Student: A tryptophan sits in a loop at the binding site of this minor capsid protein from the Terrabacteria group. The target sequence is MELDLMESVRSRLKAAGIGNVYARLADAARHDEFTVLSFAAPMRPECFFDMSMDIAARVTVVCLRHSDFEAMADATAAFDALRADPPESANGSYRLTGMDISLPSPVTWDESGRLAWAFDMNLTIERKDA

The starting nanobody, numbered sequentially along its chain, is QVQLQESGGGLVQPGGSLRLSCAASGRTFSIFEASWFRQAPGKEREFVAVAEIFDGTTFYADSVQGRFTVSRDDAKNTVYLQMNSLKPEDTAVYYCAIYAELSRRSFGRYWGQGTQVTVSS

The predicted pose of the binder on its target:
């Protein structure tokens, strides 16, 4: 059973009216504006080593818009949506056992110095093989 | 800060194979994706393949699906592109790229210098 965490996040953002949400920068960067979702392992991959039921993961949400105000507004809307409706699995591939979500803040995008707005979701999930 | 070095390009006959390598060095907080792009003379750079680092999910352009495979060696900080059943249309400079968080709240896509692949009789 395929882990659907990224799709669960995307669906909440879509329901909140946030468009152009991509789970890969390779898809998103064909556009001048986008919201990109990224999984990041903790700084040390061994946090996922073993056959334990719990996985710690970080999902980073980055909103890049032509307007800094629009980037902030969309990041705030995304933050509010995910706080209100945490991304539980739709296909039963995991159970969400913990979530800590950071406030949106400005970030620097590549060497251009463009501003984007981003926040992190620090998740604990129990992988299921239903 | 992050440096990418491609290698493995060259001249090959149609139907042949090549394996490209991309070695990454430098400091990052997180690497989210490793990807390959290519640019043929007179054309725009186009997507070839991507691997997501956390779960290993891969995605390929339609034109290379089933012929190219992306893989990685975490111990060497290296990403590979195995190219099989090569066609003259695959002739291009191939670039690797990573999407990474370099420092607190600094994000970007970083490119290598490219390696030439020529498929010709």
């Amino acid at each position: 059973m395929e882990l659907d965490l990224m799709e669960s996040v995307r669906s909440r953002l879509k329901a909140a009216g946030i468009g152009n949400v991509y789970a890969r920068l390779a898809d998103a960067a064909r556009h001048d504006e986008f919201t990109v979702l990224s999984f990041a392992a903790p700084m040390r991959p061994e946090c996922f080593f073993d056959m334990s039921m719990d996985i710690a993961a970080r999902v980073t949400v980055v909103c890049l818009r032509h307007s800094d105000f629009e980037a902030m507004a969309d990041a705030t809307a995304a933050f509010d949506a995910l706080r209100a409706d945490p991304p539980e699995s739709a296909n039963g591939s995991y159970r969400l056992t913990g979530m800590d979500i950071s406030l949106p803040s400005p970030v620097t995008w590549d060497e251009s110095g463009r501003l984007a707005w981003a926040f992190d979701m620090n998740l604990t999930i129990e992988r299921k093989d239903a | 800060q992050v440096q990418l070095q491609e290698s493995g390009g060259g001249l090959v006959q149609p139907g042949g194979s090549l394996r490209l390598s991309c070695a990454a060095s430098g400091r990052t907080f997180s690497i989210f994706e490793a990807s390959w792009f290519r640019q043929a003379p007179g054309k725009e750079r186009e997507f070839v393949a991507v691997a997501e680092i956390f779960d290993g999910t891969t995605f390929y352009a339609d034109s290379v699906q089933g012929r190219f495979t992306v893989s990685r060696d975490d111990a060497k900080n290296t990403v590979y592109l195995q190219m099989n059943s090569l066609k003259p249309e695959d002739t291009a400079v191939y670039y690797c790229a990573i999407y990474a968080e370099l420092s607190r709240r600094s994000f970007g896509r970083y490119w290598g210098q490219g390696t030439q692949v020529t498929v010709s009789s």

How do they meet?

Tutor: The structures are predictions, and every verdict on binding is calculated from them, not measured. The nanobody's CDR3 lies against that tryptophan, target W109, and the adjoining strand. CDR1 and CDR2 reach the target's R24 to A26 and S38 to A40.

Student: What does the nanobody candidate F32L+R109L do?

Tutor: Predicted binding is much weaker. F32 in CDR1 originally rests on target S38, F39 and A40, and R109 in CDR3 on target L25. The candidate has no reliable pose, and the old contacts alone don't explain why.

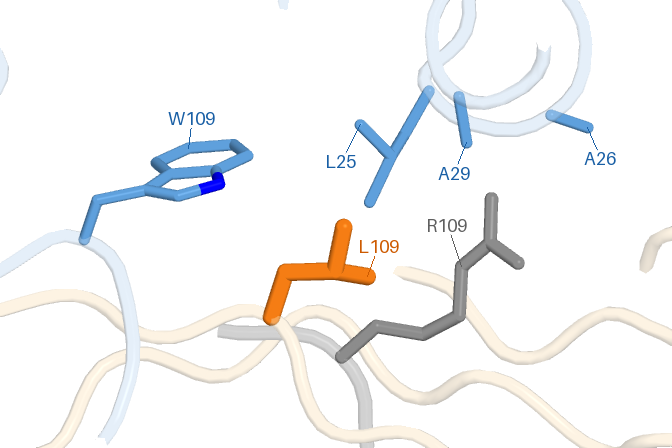
R109L near target L25, A26, A29 and W109, with the old side chain gray, the new orange and target residues blue. These views use one predicted model apiece and draw its polar contacts as dashes; a bond that most other predictions lack is treated as absent in the text.

Student: What about S106G in CDR3?

Tutor: It is predicted to be very harmful, leaving the binding mode uncertain. The serine only grazes target T108, so lost contact explains little. Glycine's flexibility might unsettle the loop.

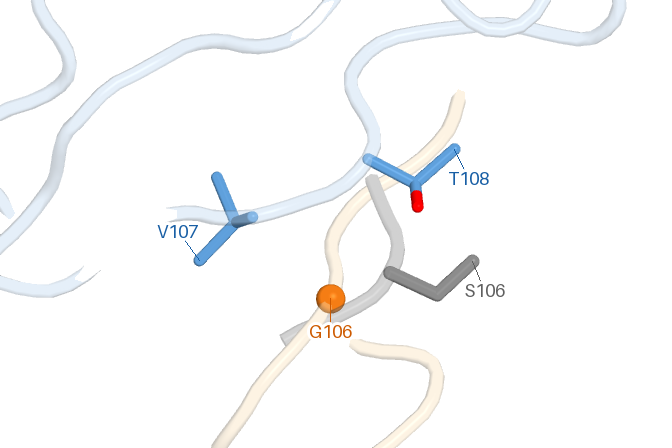
S106G beside target V107 and T108.

Student: And S106L+G108K, in the same loop?

Tutor: The modelled interaction gets far weaker, with no dependable pose. The original small residues brush target T108 and D110, respectively. Larger ones may crowd the loop, though neither mutation can be singled out.

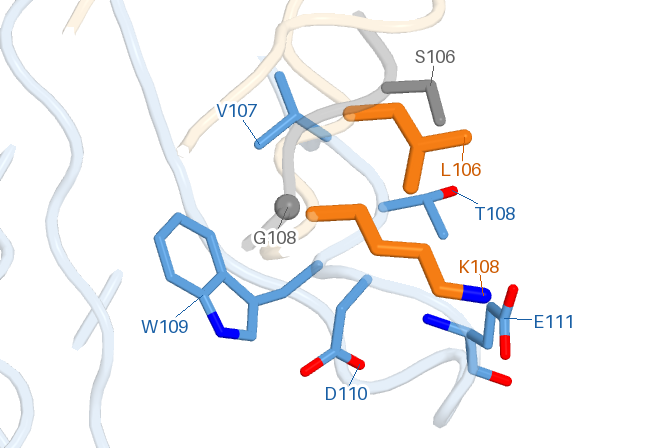
S106L+G108K, overlaid on the earlier pose, near target T108, W109 and D110.

Student: How does F29G+E33T in CDR1 fare?

Tutor: It is predicted to be severely damaging, and no convincing complex forms. F29 hardly reaches target M43, but E33 lies against target R24 and L25 and hydrogen-bonds to the backbone of L25 and A26. Threonine may be too short for that, although F29G could also contribute.

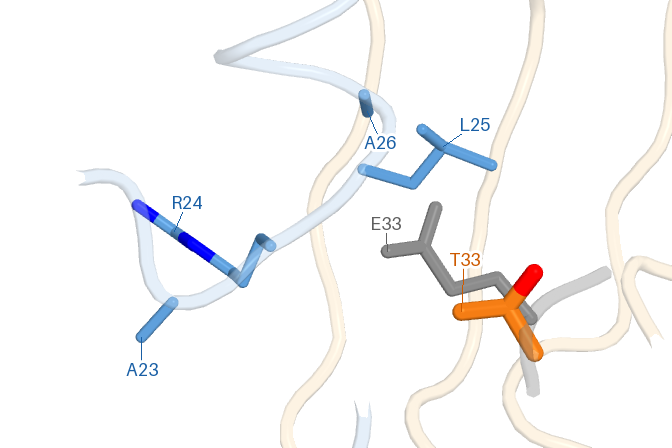
E33T beside target R24, L25 and A26.

Student: What happens with F32E+R105T?

Tutor: Predicted binding is far weaker, with no settled pose. R105 in CDR3 starts with a salt bridge to target D120, packing against V107, and hydrogen bonds to S105, T108 and A118. Threonine lacks its reach and charge, while F32E puts an acid at a packing position. Either could matter.

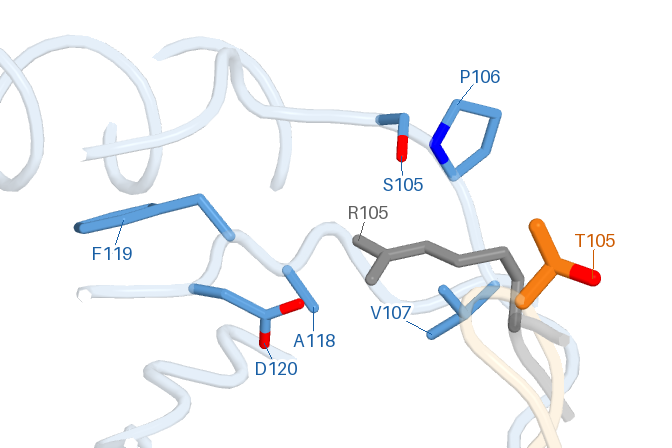
R105T near target S105, V107, A118 and D120.

Student: And F32S+F107V?

Tutor: The pair is predicted to be highly harmful, and the nanobody's placement becomes unclear. F107 in CDR3 covers target T60, V62, V107 and W109, while its backbone hydrogen-bonds to that of T108 and D110. Shrinking both rings plausibly removes too much nonpolar surface.

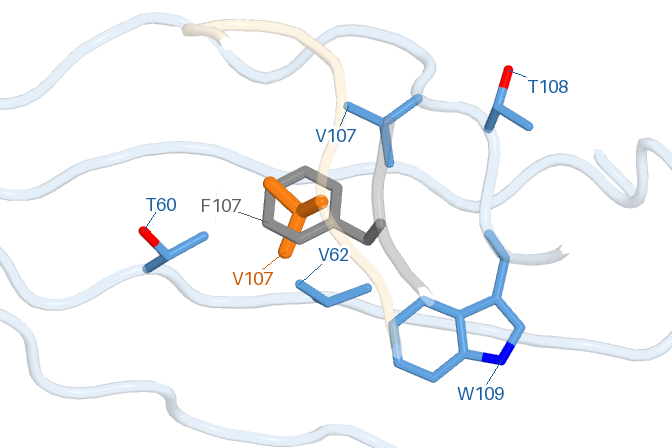
F107V against target T60, V62, V107 and W109.

Student: What does T57R+R109L give?

Tutor: It is predicted to be advantageous and becomes the current lead. T57 in CDR2 has no lasting contact, whereas arginine forms a salt bridge with target E2. L109 keeps the packing against target L25, a natural partner for leucine. Binder S106 gains a hydrogen bond to target T108, while binder E101 loses its salt bridge to target R58. The new charge pairing may help, but neither mutation is isolated.

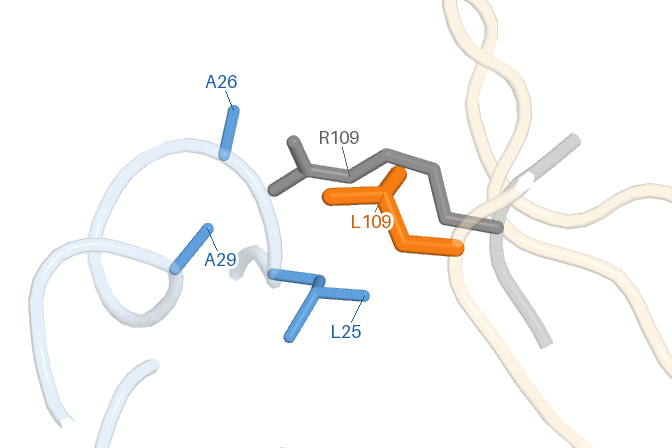
R109L beside target L25, A26 and A29.

Student: On that lead, what about S106K?

Tutor: The modelled interaction gets weaker. Serine's hydrogen bond to target T108 disappears, and lysine only skims T108 and D110. A small polar side chain seems to suit this spot.

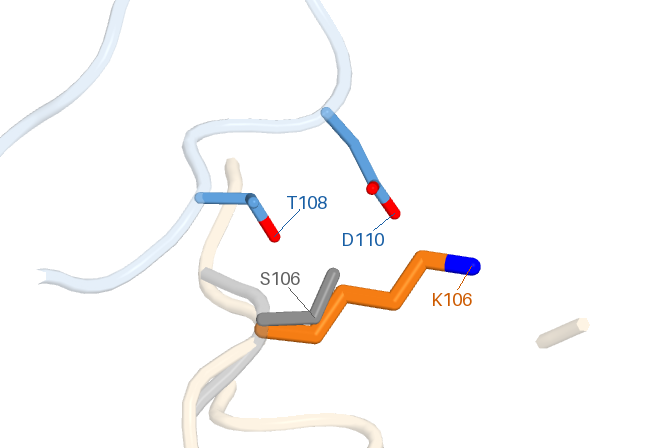
S106K near target T108 and D110.

Student: How about F32L+D55S?

Tutor: Predicted binding is much stronger, so both join the current lead. L32 keeps target S38 and A40 but lets go of F39, while position 55 in CDR2 touches target F39 before and after. Removing an acid beside that ring may help, but the contacts don't settle the credit. F32L and R109L, harmful together in the starting design, now coexist, so context appears to matter.

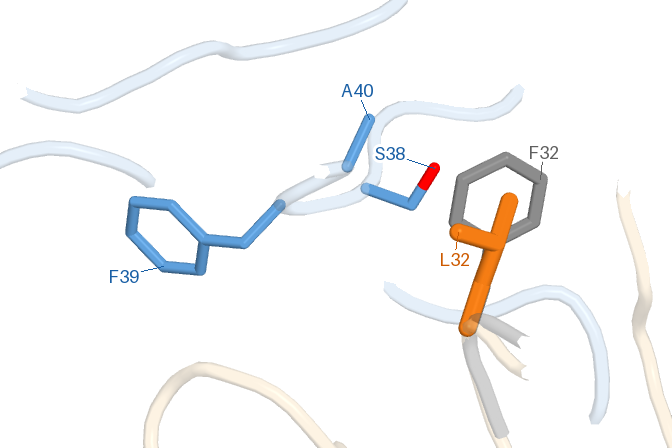
F32L against target S38, F39 and A40.

Student: What comes of I31L+Y99F?

Tutor: It is predicted to be very damaging, with no trustworthy pose. I31 in CDR1 makes no consistent contact, while Y99 in CDR3 sits against target L25 and W109. Phenylalanine keeps the ring, so the hydroxyl or the shape of CDR1 may matter in ways the contacts don't reveal.

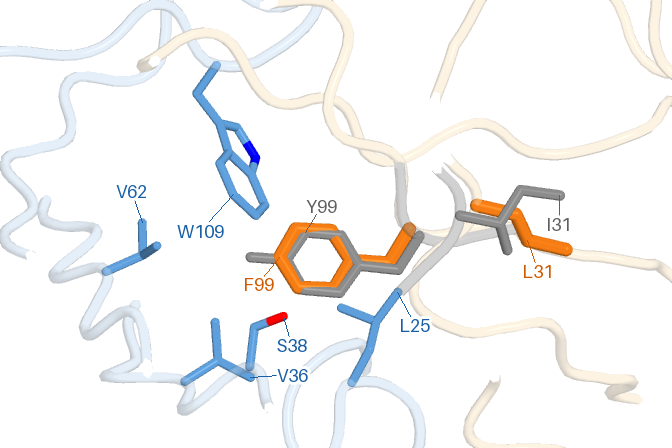
I31L+Y99F, with target L25, V36 and W109.

Student: And E101Q in CDR3?

Tutor: That mutation is predicted to be helpful and enters the current lead. Neither side chain holds a steady contact, and two contacts elsewhere vanish: binder R57 with target E2, and binder R105 against target V107. So contacts don't explain the gain. Shedding an unpaired negative charge may suit this acidic target.

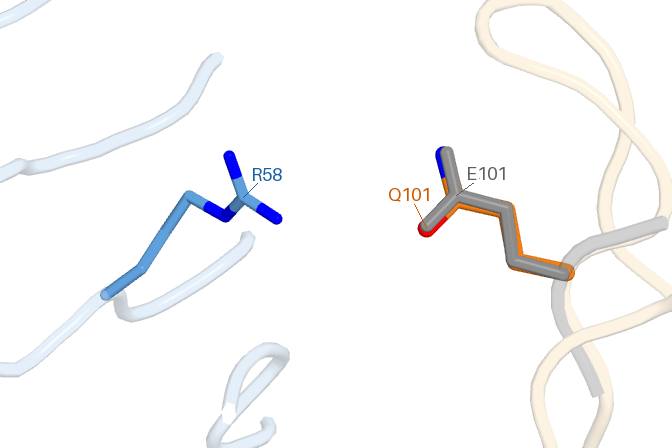
E101Q near target R58.

Student: What about E33V+L109I?

Tutor: The modelled interaction gets much weaker, and the pose is unresolved. Valine's side chain cannot make E33's hydrogen bonds to the backbone of target L25 and A26. Isoleucine might also fit differently where L109 meets target L25 and A29, so the cause stays open.

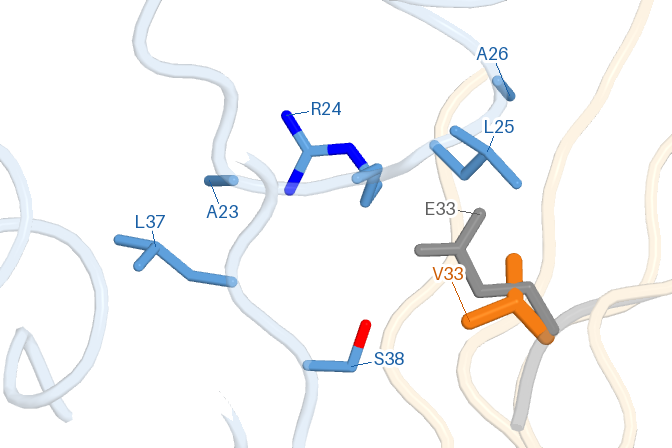
E33V, overlaid on the earlier pose, near target R24, L25 and A26.

Student: How does F54R in CDR2 do?

Tutor: Predicted binding is drastically weaker, with no credible arrangement. F54 lies across target F39, A40, A41 and P42. That nonpolar stretch probably suits a flat ring far better than a charged, flexible arginine.

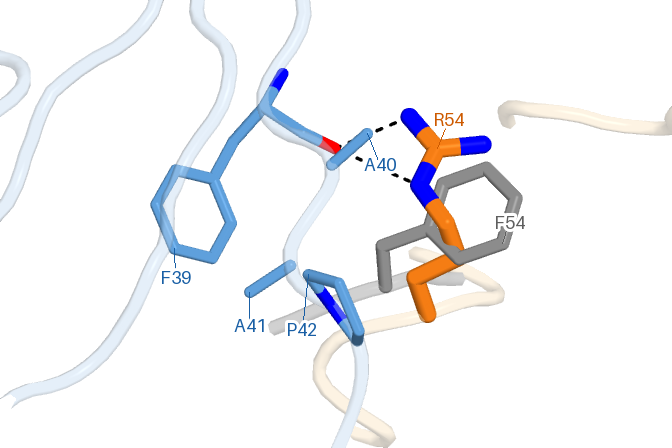
F54R beside target F39, A40, A41 and P42.

Student: And S35Y+G108A?

Tutor: It is predicted to be strongly harmful. S35 in CDR1 scarcely meets target A26, whereas tyrosine presses against it and hydrogen-bonds to the backbone of L25 and A26. However, binder E33 loses its packing with target L25 and its bond to A26, and framework F37 loses A26 too. Position 108 still grazes target D110 but no longer W109. Tyrosine may be displacing useful neighbors, though alanine could share the blame.

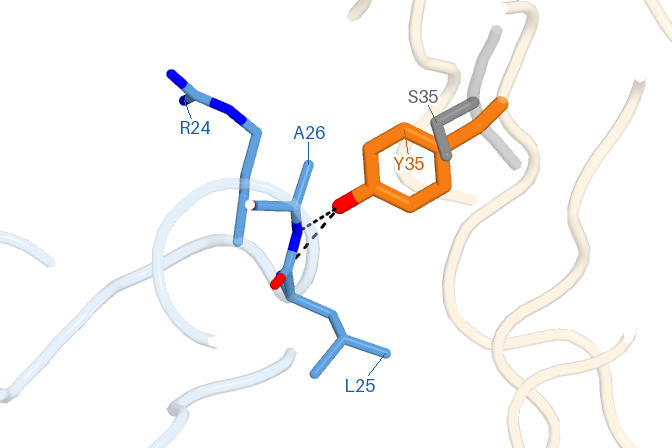
S35Y beside target R24, L25 and A26.

Student: What does L32K+F107L do?

Tutor: The modelled interaction gets weaker. K32 only brushes target S38 and A40, where leucine packs. L107 retains target V107, W109 and its backbone bonds but loses T60 and V62. Binder R105 and S106 each lose a hydrogen bond to target T108, binder R57 swaps target E7 for E2, and binder F37 gains target A29. Poorer packing at either mutated site is a plausible cause.

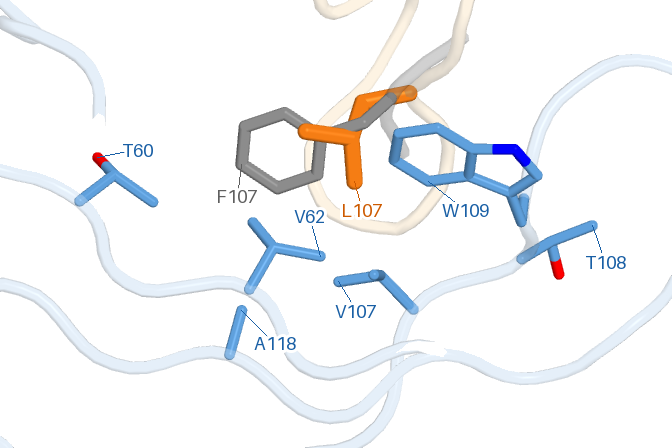
F107L near target T60, V62, V107 and W109.

Student: And F59N+Y99H?

Tutor: This pair is predicted to be badly damaging, leaving no clear pose. F59 in CDR2 leans on target R24, and Y99 on target L25, V36 and W109. Both replacements are smaller and more polar, and may cover those surfaces poorly.

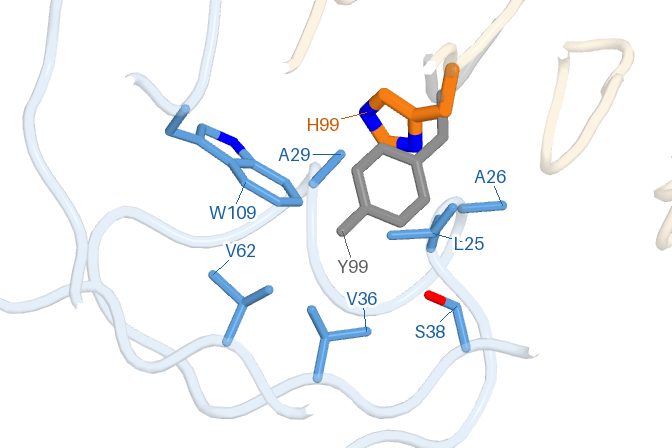
Y99H near target L25, V36 and W109.

Student: Which design comes out best?

Tutor: The one with F32L+D55S+T57R+E101Q+R109L, whose predicted binding is far stronger than the start's, with a confidently modelled interface. Its sequence is QVQLQESGGGLVQPGGSLRLSCAASGRTFSILEASWFRQAPGKEREFVAVAEIFSGRTFYADSVQGRFTVSRDDAKNTVYLQMNSLKPEDTAVYYCAIYAQLSRRSFGLYWGQGTQVTVSS

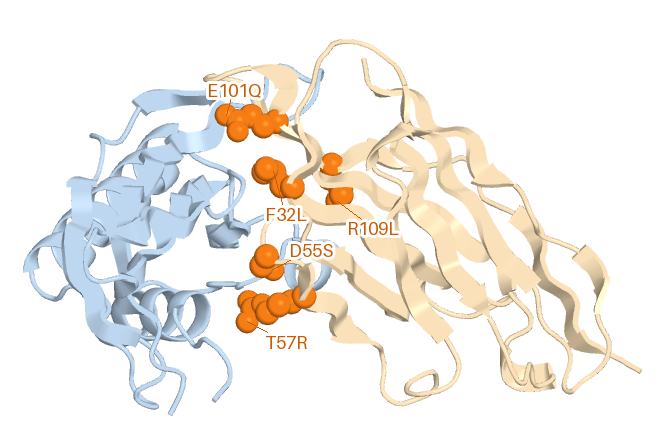
The final complex, target pale blue and nanobody pale orange, with side chains changed from the start as orange spheres.

Student: So what does this target want?

Tutor: The predictions favor aromatic cover on its nonpolar patches: binder F54 over target F39 to P42, Y99 against L25, V36 and W109, and F107 over T60, V62, V107 and W109. Leucines at binder 32 and 109 fit target S38/A40 and L25/A29, respectively.

For polar contacts, they favor binder E33 bonding to the backbone of target L25 and A26, and CDR3 pairing with the backbone of target T108 and D110, with a small serine at binder 106. Target R24 takes a salt bridge from binder E52 and packing from F59. Arginine at binder 57 reaches the target's acidic N-terminus, and neutral residues at binder 55 and 101 appear suitable.

They disfavor charge at binder 32 or 54, added bulk at 35, 106 or 108, glycine at 106, and shrinking E33 or the rings at 99 and 107, though much of that evidence comes from paired mutations.